# Designing a minibinder for an Elizabethkingia NIPSNAP family protein

The target is a NIPSNAP family protein from Elizabethkingia, or possibly one domain of it. Its site is a mostly helical surface mixing charged, aromatic and aliphatic side chains.

Target sequence: MVTEIIIYKLKENTEDIYWDAFIKKSLPAMKEWGINILNFGFSIENPLIFHLIRSFKSLEDRKRTLEEFYSSDEWRMGARTDIIESIESSKTTVFED

Starting minibinder, 92 residues: SAELDALRRALKVRRDILVAYLKKNGIDLGVNLEEIEKTEYKDMNTQQLFRQFKILSDIVERLRAEGRTSPEVEASFEKLQNAYRQVPDEFV

The predicted pose of the binder on its target:
């Protein structure tokens, strides 16, 4: 099992646009695709910092699953533009449980 | 990538059709058509191209909301959406 932590830094004044796209579109789509979501939310001290924590069976499972999800209509015709346009930068770390 | 180049080409063609439609029908949405018409897509990265897609998408949505769209506009925009759908993104 591997755990993925993503930290997004959002552009100024995009947090409401990002949250709406994430909660209404991206989160339901990830759940429909069987992606295991452990936690997500904004930083209490900086509302432009958002975390997303997911788990996968292996590094190979992560690669395959994310390639399939991010190539899907549910992502590309759903939340993609609003999510990507809101993100200033991202950092990702993946570790073994 | 081939998909980004296809999106650049679709943006150019579909933007020109949309601008011509607005001009032909005397539709003033308060947008800067001169800037939109002059936009060059060839050197834009993925985020910039997606922003350009959203600008045109928002114009079409306003036409729909005002009852001023047309079958030609909708068919042209569908081709733009298809090109946008094919582009992979860099976020995982």
């Amino acid at each position: 099992m591997v755990t993925e932590i993503i930290i997004y830094k959002l552009k100024e004044n995009t947090e409401d646009i990002y949250w709406d796209a994430f909660i209404k579109k991206s989160l339901p789509a990830m759940k429909e695709w069987g992606i295991n979501i452990l936690n997500f939310g904004f930083s209490i001290e900086n509302p432009l910092i958002f975390h997303l924590i997911r788990s996968f069976k292996s590094l190979e499972d992560r690669k395959r699953t994310l390639e399939e999800f991010y190539s899907s209509d549910e992502w590309r015709m759903g939340a993609r533009t609003d999510i990507i346009e809101s993100i200033e930068s991202s950092k990702t770390t993946v570790f073994e449980d | 990538s081939a998909e980004l180049d296809a999106l650049r080409r679709a943006l150019k063609v579909r933007r020109d059709i949309l601008v011509a439609y607005l001009k032909k029908n005397g539709i003033d949405l308060g947008v800067n058509l001169e800037e939109i018409e002059k936009t060059e897509y060839k050197d834009m990265n993925t985020q910039q191209l997606f922003r350009q897609f959203k600008i045109l998408s928002d114009i079409v949505e306003r036409l729909r909301a005002e009852g001023r769209t047309s079958p030609e506009v909708e068919a042209s925009f569908e081709k733009l959406q298809n090109a946008y759908r094919q582009v992979p993104d860099e976020f995982v």

The site centres on target residues Y70 to I87, which the binder meets with helix 3, helix 4 and its C-terminal loop. All structures and binding outcomes here are computed, not measured. Each trial makes one mutation in the template, meaning the best binder design so far.

## The terminal loop and helices 3 and 4

Problem 1. Binder D89, in the loop, forms a salt bridge with target R80. What does D to Y at position 89 do?

Solution. Predicted affinity is about the same, and the template stays. Aspartate's salt bridge and its hydrogen bond to target W75 give way to tyrosine packing against target Y70, W75 and I84, while binder F91 loses contact with I84. The new packing may roughly offset these losses.

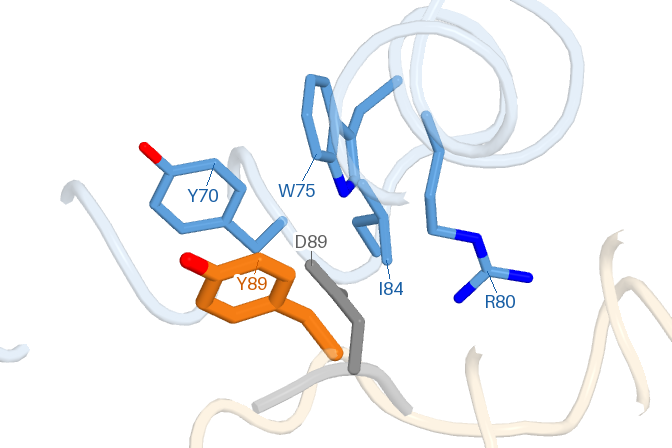
D to Y at position 89, with the old side chain gray, the new one orange and target Y70, W75, R80 and I84 blue. The close-ups each come from a single predicted structure, whose polar contacts are dashed; the text goes by what most predictions agree on, which may be fewer bonds.

Problem 2. How does a charge reversal in helix 4, R to E at position 85, fare?

Solution. The variant underperforms in silico. Arginine forms a salt bridge with target D73 and a backbone hydrogen bond with target R76. The variant cannot be placed reliably, so repulsion between glutamate and D73 is only an inference.

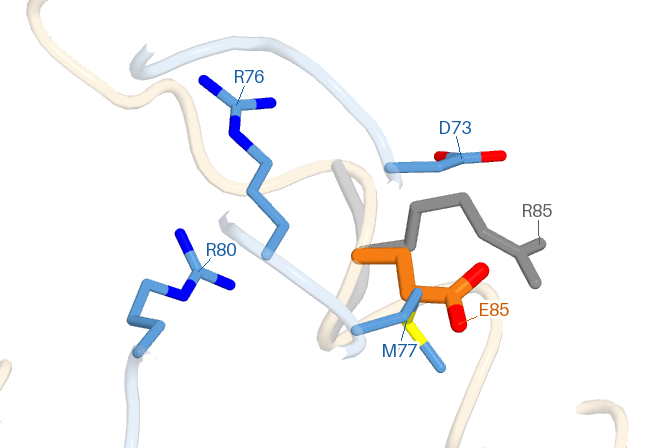
R to E at position 85, overlaid on the template's pose, with target D73, R76, M77 and R80.

Problem 3. What follows from F to W at position 50, in helix 3?

Solution. Predicted affinity decreases. Phenylalanine rests against target R80, and tryptophan's larger ring system may not fit there, although the variant's pose is too uncertain to show this.

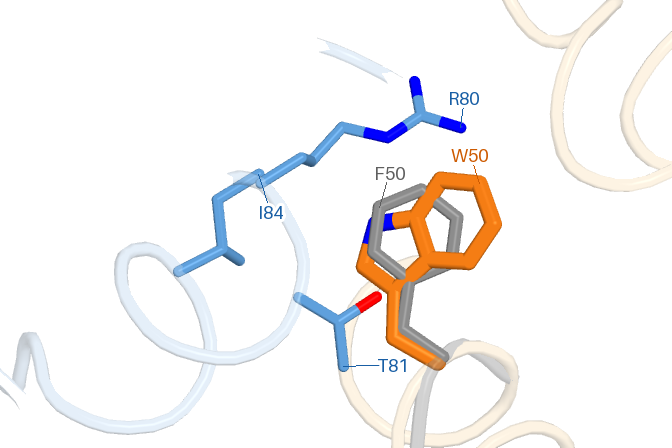
F to W at position 50, overlaid on the template's pose, with target R80, T81 and I84.

Problem 4. How does R to H at position 85 compare with the template?

Solution. It is a poorer predicted binder, with no dependable pose. Histidine is shorter than arginine and mostly neutral, so it probably cannot reproduce the salt bridge to target D73.

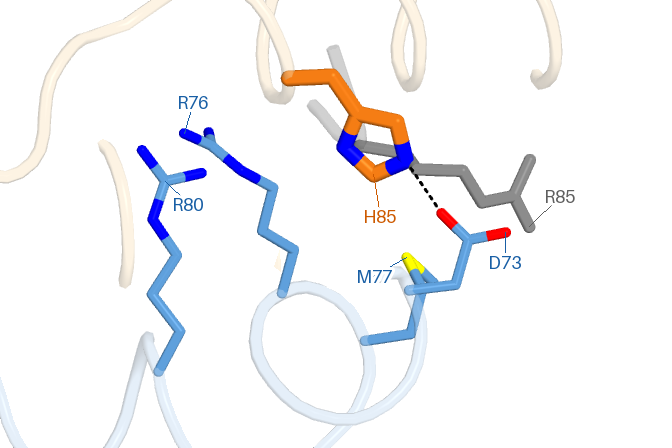
R to H at position 85, with target D73, R76, M77 and R80.

Problem 5. What is the effect of K to Q at position 54, in helix 3?

Solution. By the model, the variant is less likely to bind. Lysine lies against target T81, near the acidic D82 and E85. Neutral glutamine may forfeit attraction to that patch, but its placement is unresolved.

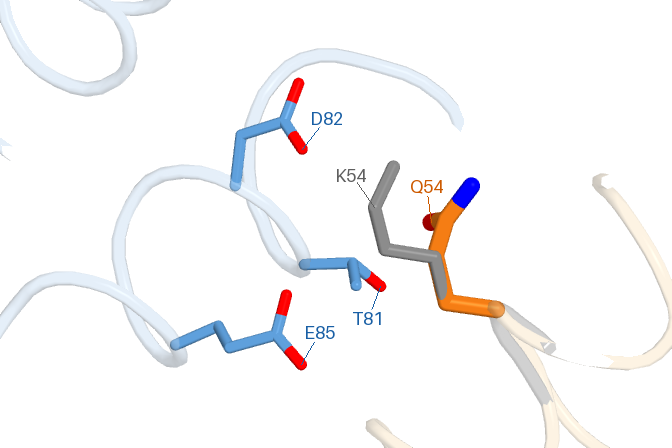
K to Q at position 54, overlaid on the template's pose, with target T81, D82 and E85.

Problem 6. In the loop, what happens with P to S at position 88?

Solution. Predicted affinity decreases. Proline only grazes target R76 and R80, and the variant has no trustworthy pose, so contacts explain little. Proline's ring restricts the backbone and may hold the loop in a useful shape.

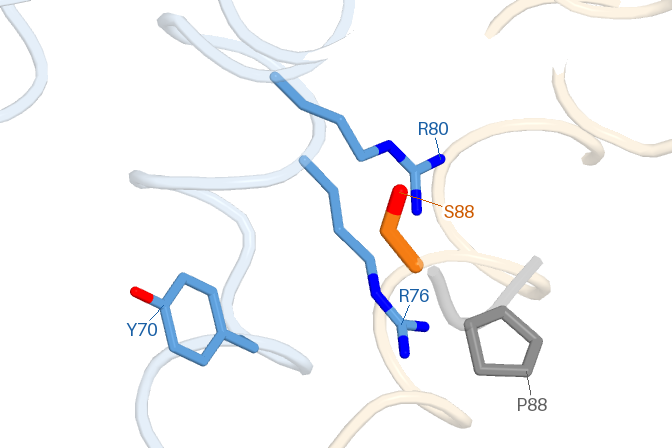
P to S at position 88, overlaid on the template's pose, with target Y70, R76 and R80.

## Helix 3 and the loop's nonpolar residues

Problem 7. Binder Q47, in helix 3, hydrogen-bonds to the backbone of target I84 and I87. What does Q to R at position 47 do?

Solution. The variant outperforms in silico and becomes the template. Arginine keeps the bond to target I87 but loses glutamine's bond and packing with I84. In the loop, binder F91 gains contact with target Y8, Y70 and W75, while binder V92 slips off Y70. This aromatic clustering may explain the gain, though its link to position 47 is unclear.

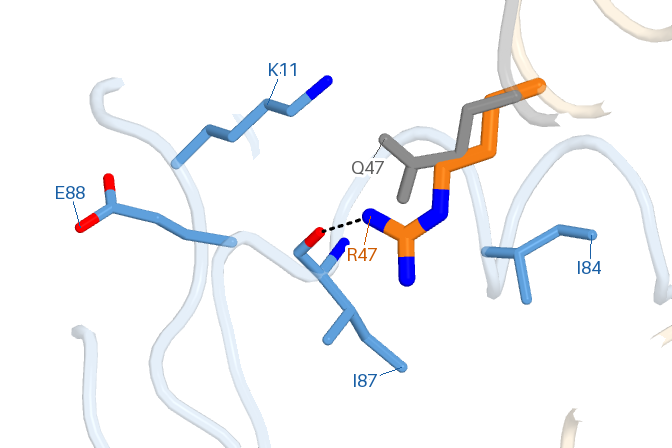
Q to R at position 47, with target K11, I84, I87 and E88.

Problem 8. How does V to I at position 87, which adds a carbon to a loop side chain, fare?

Solution. This is a poorer predicted binder, so valine stays. The backbone hydrogen bond to target R80 survives, but binder D89 stops packing against R80 and binder F91 leaves target Y8. The added bulk may displace the rest of the loop.

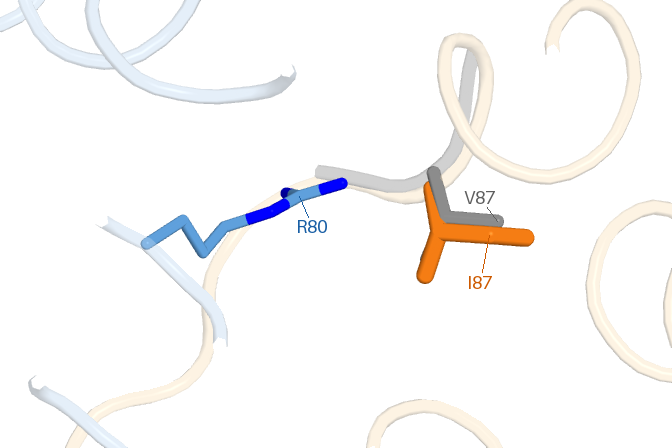
V to I at position 87, with target R80.

Problem 9. At the binder's C-terminus, what comes of V to A at position 92?

Solution. Predicted affinity increases greatly, and the mutation is carried forward. Valine only brushes target Y8, L66 and Y70, whereas alanine settles against Y70; binder F91 loses contact with target I87. A methyl group may let the tail seat more comfortably, although these modest changes do not fully explain so large a gain.

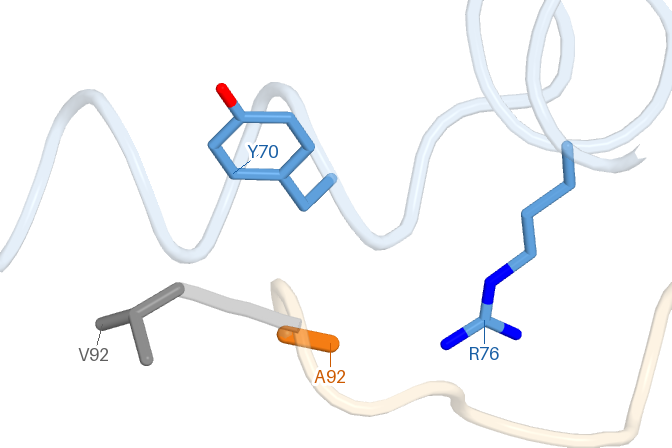
V to A at position 92, with the old binder overlaid on the new pose beside target Y70 and R76.

Problem 10. Binder F50 now lies against target R80 and I84. What does F to V at position 50 do?

Solution. It gives a better predicted binder, which becomes the template. Valine contacts target T81 and I84. Binder R47 gains a hydrogen bond to the backbone of target I84 and binder K54 reaches target E85, while binder Y84 loses a bond to the backbone of target R76. Together with the tryptophan trial, this suggests that a smaller side chain lets helix 3 fit more snugly.

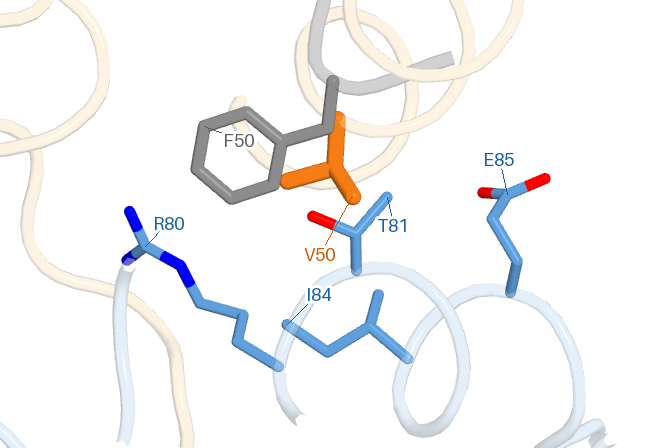
F to V at position 50, with target R80, T81, I84 and E85.

## Helix 4 and the adjoining loop

Problem 11. What is the effect of P to N at position 88?

Solution. The model finds this variant far less likely to bind. Proline still makes only glancing contact with target R76 and R80, and the variant cannot be positioned with confidence. As with serine, added loop flexibility is a plausible cause.

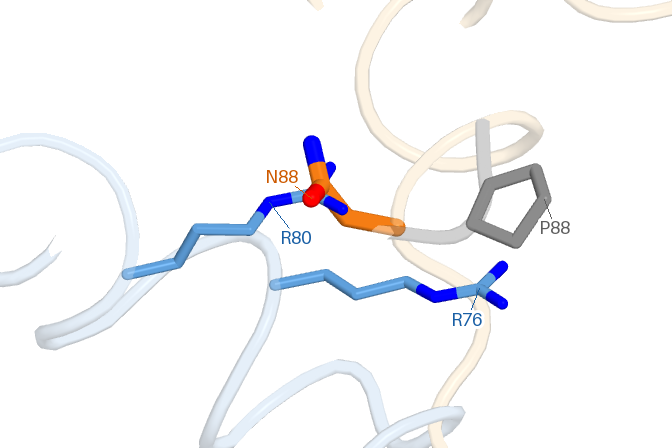
P to N at position 88, overlaid on the template's pose, with target R76 and R80.

Problem 12. How does D to Y at position 89 fare on the current template?

Solution. Predicted affinity decreases sharply. Aspartate hydrogen-bonds to target W75, pairs with R80 and lies against R80 and I84; tyrosine retains only the I84 contact. Binder R47 also loses its bond and packing with target I84, and binder F91 trades target Y8 for I87. Unlike in trial 1, tyrosine gains no aromatic partners, perhaps because binder F91 now occupies them. A mutation's effect can depend on its template.

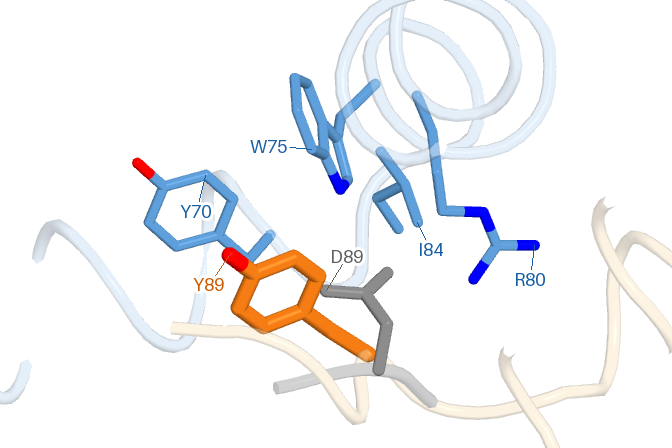
D to Y at position 89, with target Y70, W75, R80 and I84.

Problem 13. What happens with R to M at position 85, which offers a long, uncharged side chain?

Solution. The variant underperforms in silico by a wide margin. Arginine now rests against target M77 as well as pairing with D73. Methionine could supply packing but no salt bridge, which suggests that the charge matters, though there is no reliable pose to confirm it.

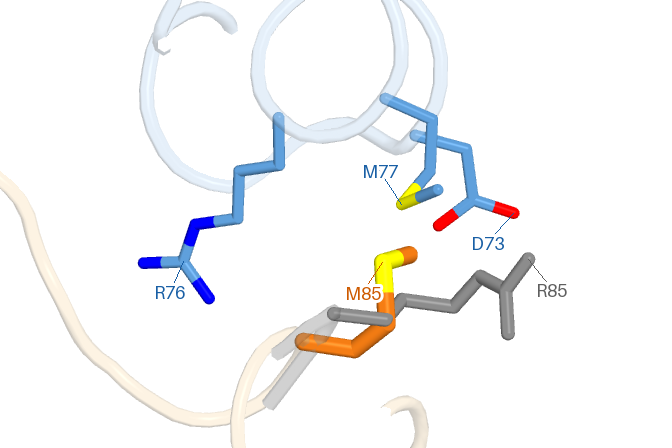
R to M at position 85, with target D73, R76 and M77.

Problem 14. What about a polar replacement, R to Q at position 85?

Solution. It is a much poorer predicted binder, and its pose is uncertain. Glutamine can form hydrogen bonds but, like glutamate, histidine and methionine, offers target D73 no steady positive charge. That shared lack is the simplest inferred cause.

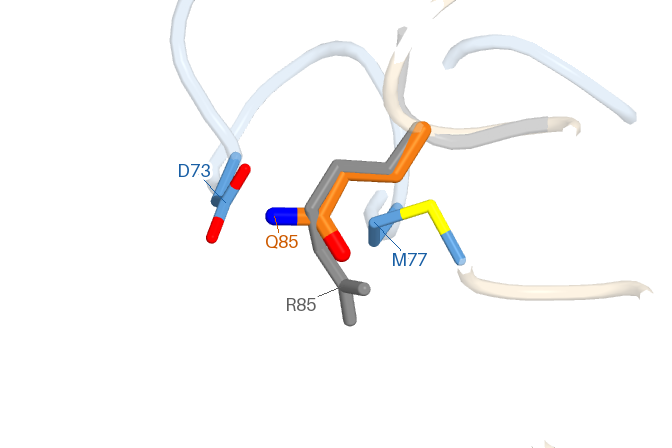
R to Q at position 85, overlaid on the template's pose, with target D73 and M77.

Problem 15. What does restoring the original terminus, A to V at position 92, do?

Solution. Predicted affinity decreases, so alanine stays. Both residues contact target Y70, and the variant even separates the like charges of binder R51 and target K11. The contacts therefore do not explain the result, though its direction agrees with trial 9.

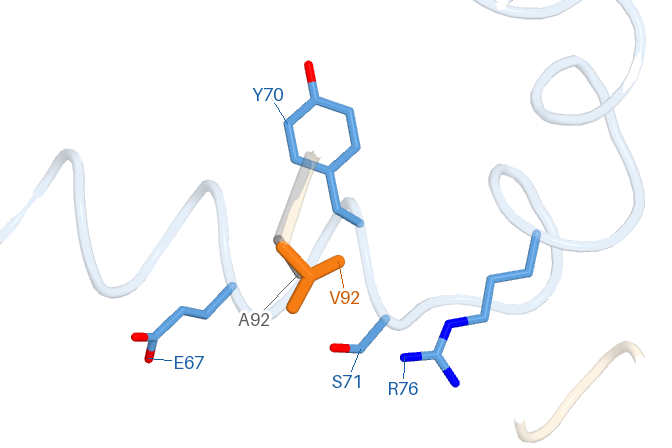
A to V at position 92, with target E67, Y70, S71 and R76.

Problem 16. How does P to T at position 88, introducing a branched side chain, compare with the template?

Solution. By the model, binding is far less likely, and the template stands. Proline's light touch on target R76 and R80 hardly accounts for this, and the variant's placement is unclear. Threonine, like serine and asparagine, probably cannot match proline's restraint on the backbone.

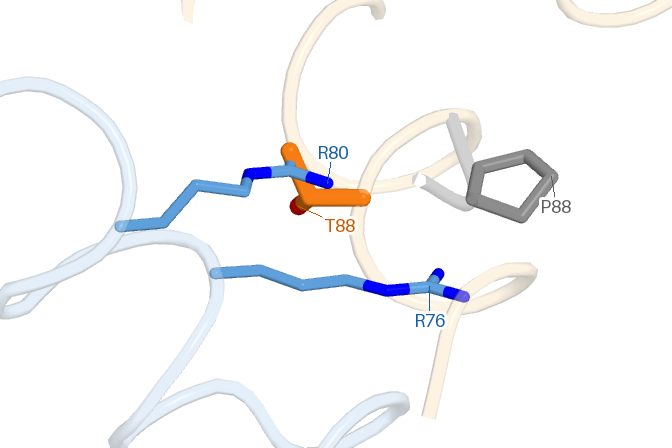
P to T at position 88, overlaid on the template's pose, with target R76 and R80.

## The whole interface

The best design comes from trial 10 and carries Q to R at position 47, F to V at position 50 and V to A at position 92. It is a far better predicted binder than the start, with a confidently modelled interface.

Final sequence: SAELDALRRALKVRRDILVAYLKKNGIDLGVNLEEIEKTEYKDMNTRQLVRQFKILSDIVERLRAEGRTSPEVEASFEKLQNAYRQVPDEFA

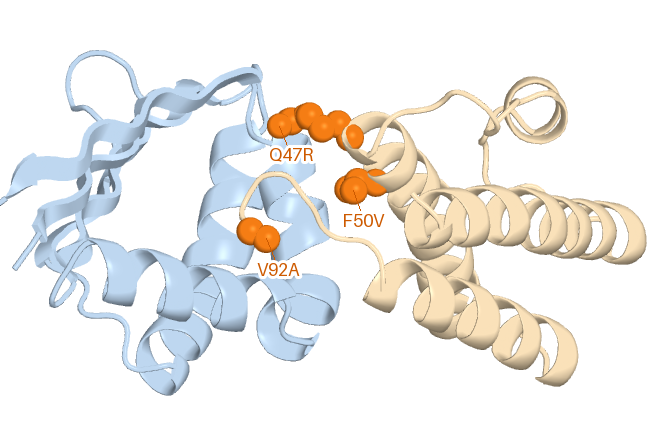
The final complex, with the target pale blue, the binder pale orange and side chains that differ from the start as orange spheres.

On helix 3, the predictions favor arginine at position 47, bonding to the backbone of target I84 and I87, and a compact nonpolar residue at 50 against target T81 and I84. Positive side chains complement the nearby acids: binder R51 pairs with target E85, and binder K54 with target D82.

On helix 4, they favor arginine at 85 opposite target D73. Binder Q81 and Y84 lie against target M77, with Y84 also bonding to target R80 and T81. In the loop, they favor valine at 87, proline at 88, aspartate at 89 facing target W75 and R80, and a small alanine at 92 against target Y70. Binder F91 nestles among target Y8, Y70, W75 and I84. The roles of binder R51, Q81, Y84 and F91 rest on modelled contacts alone, since no trial varies them.

To follow these predictions, avoid extra bulk at binder positions 50, 87 and 92, loss of positive charge at 54 or 85, replacement of proline at 88, and tyrosine at 89 once binder F91 sits among the target's aromatic rings.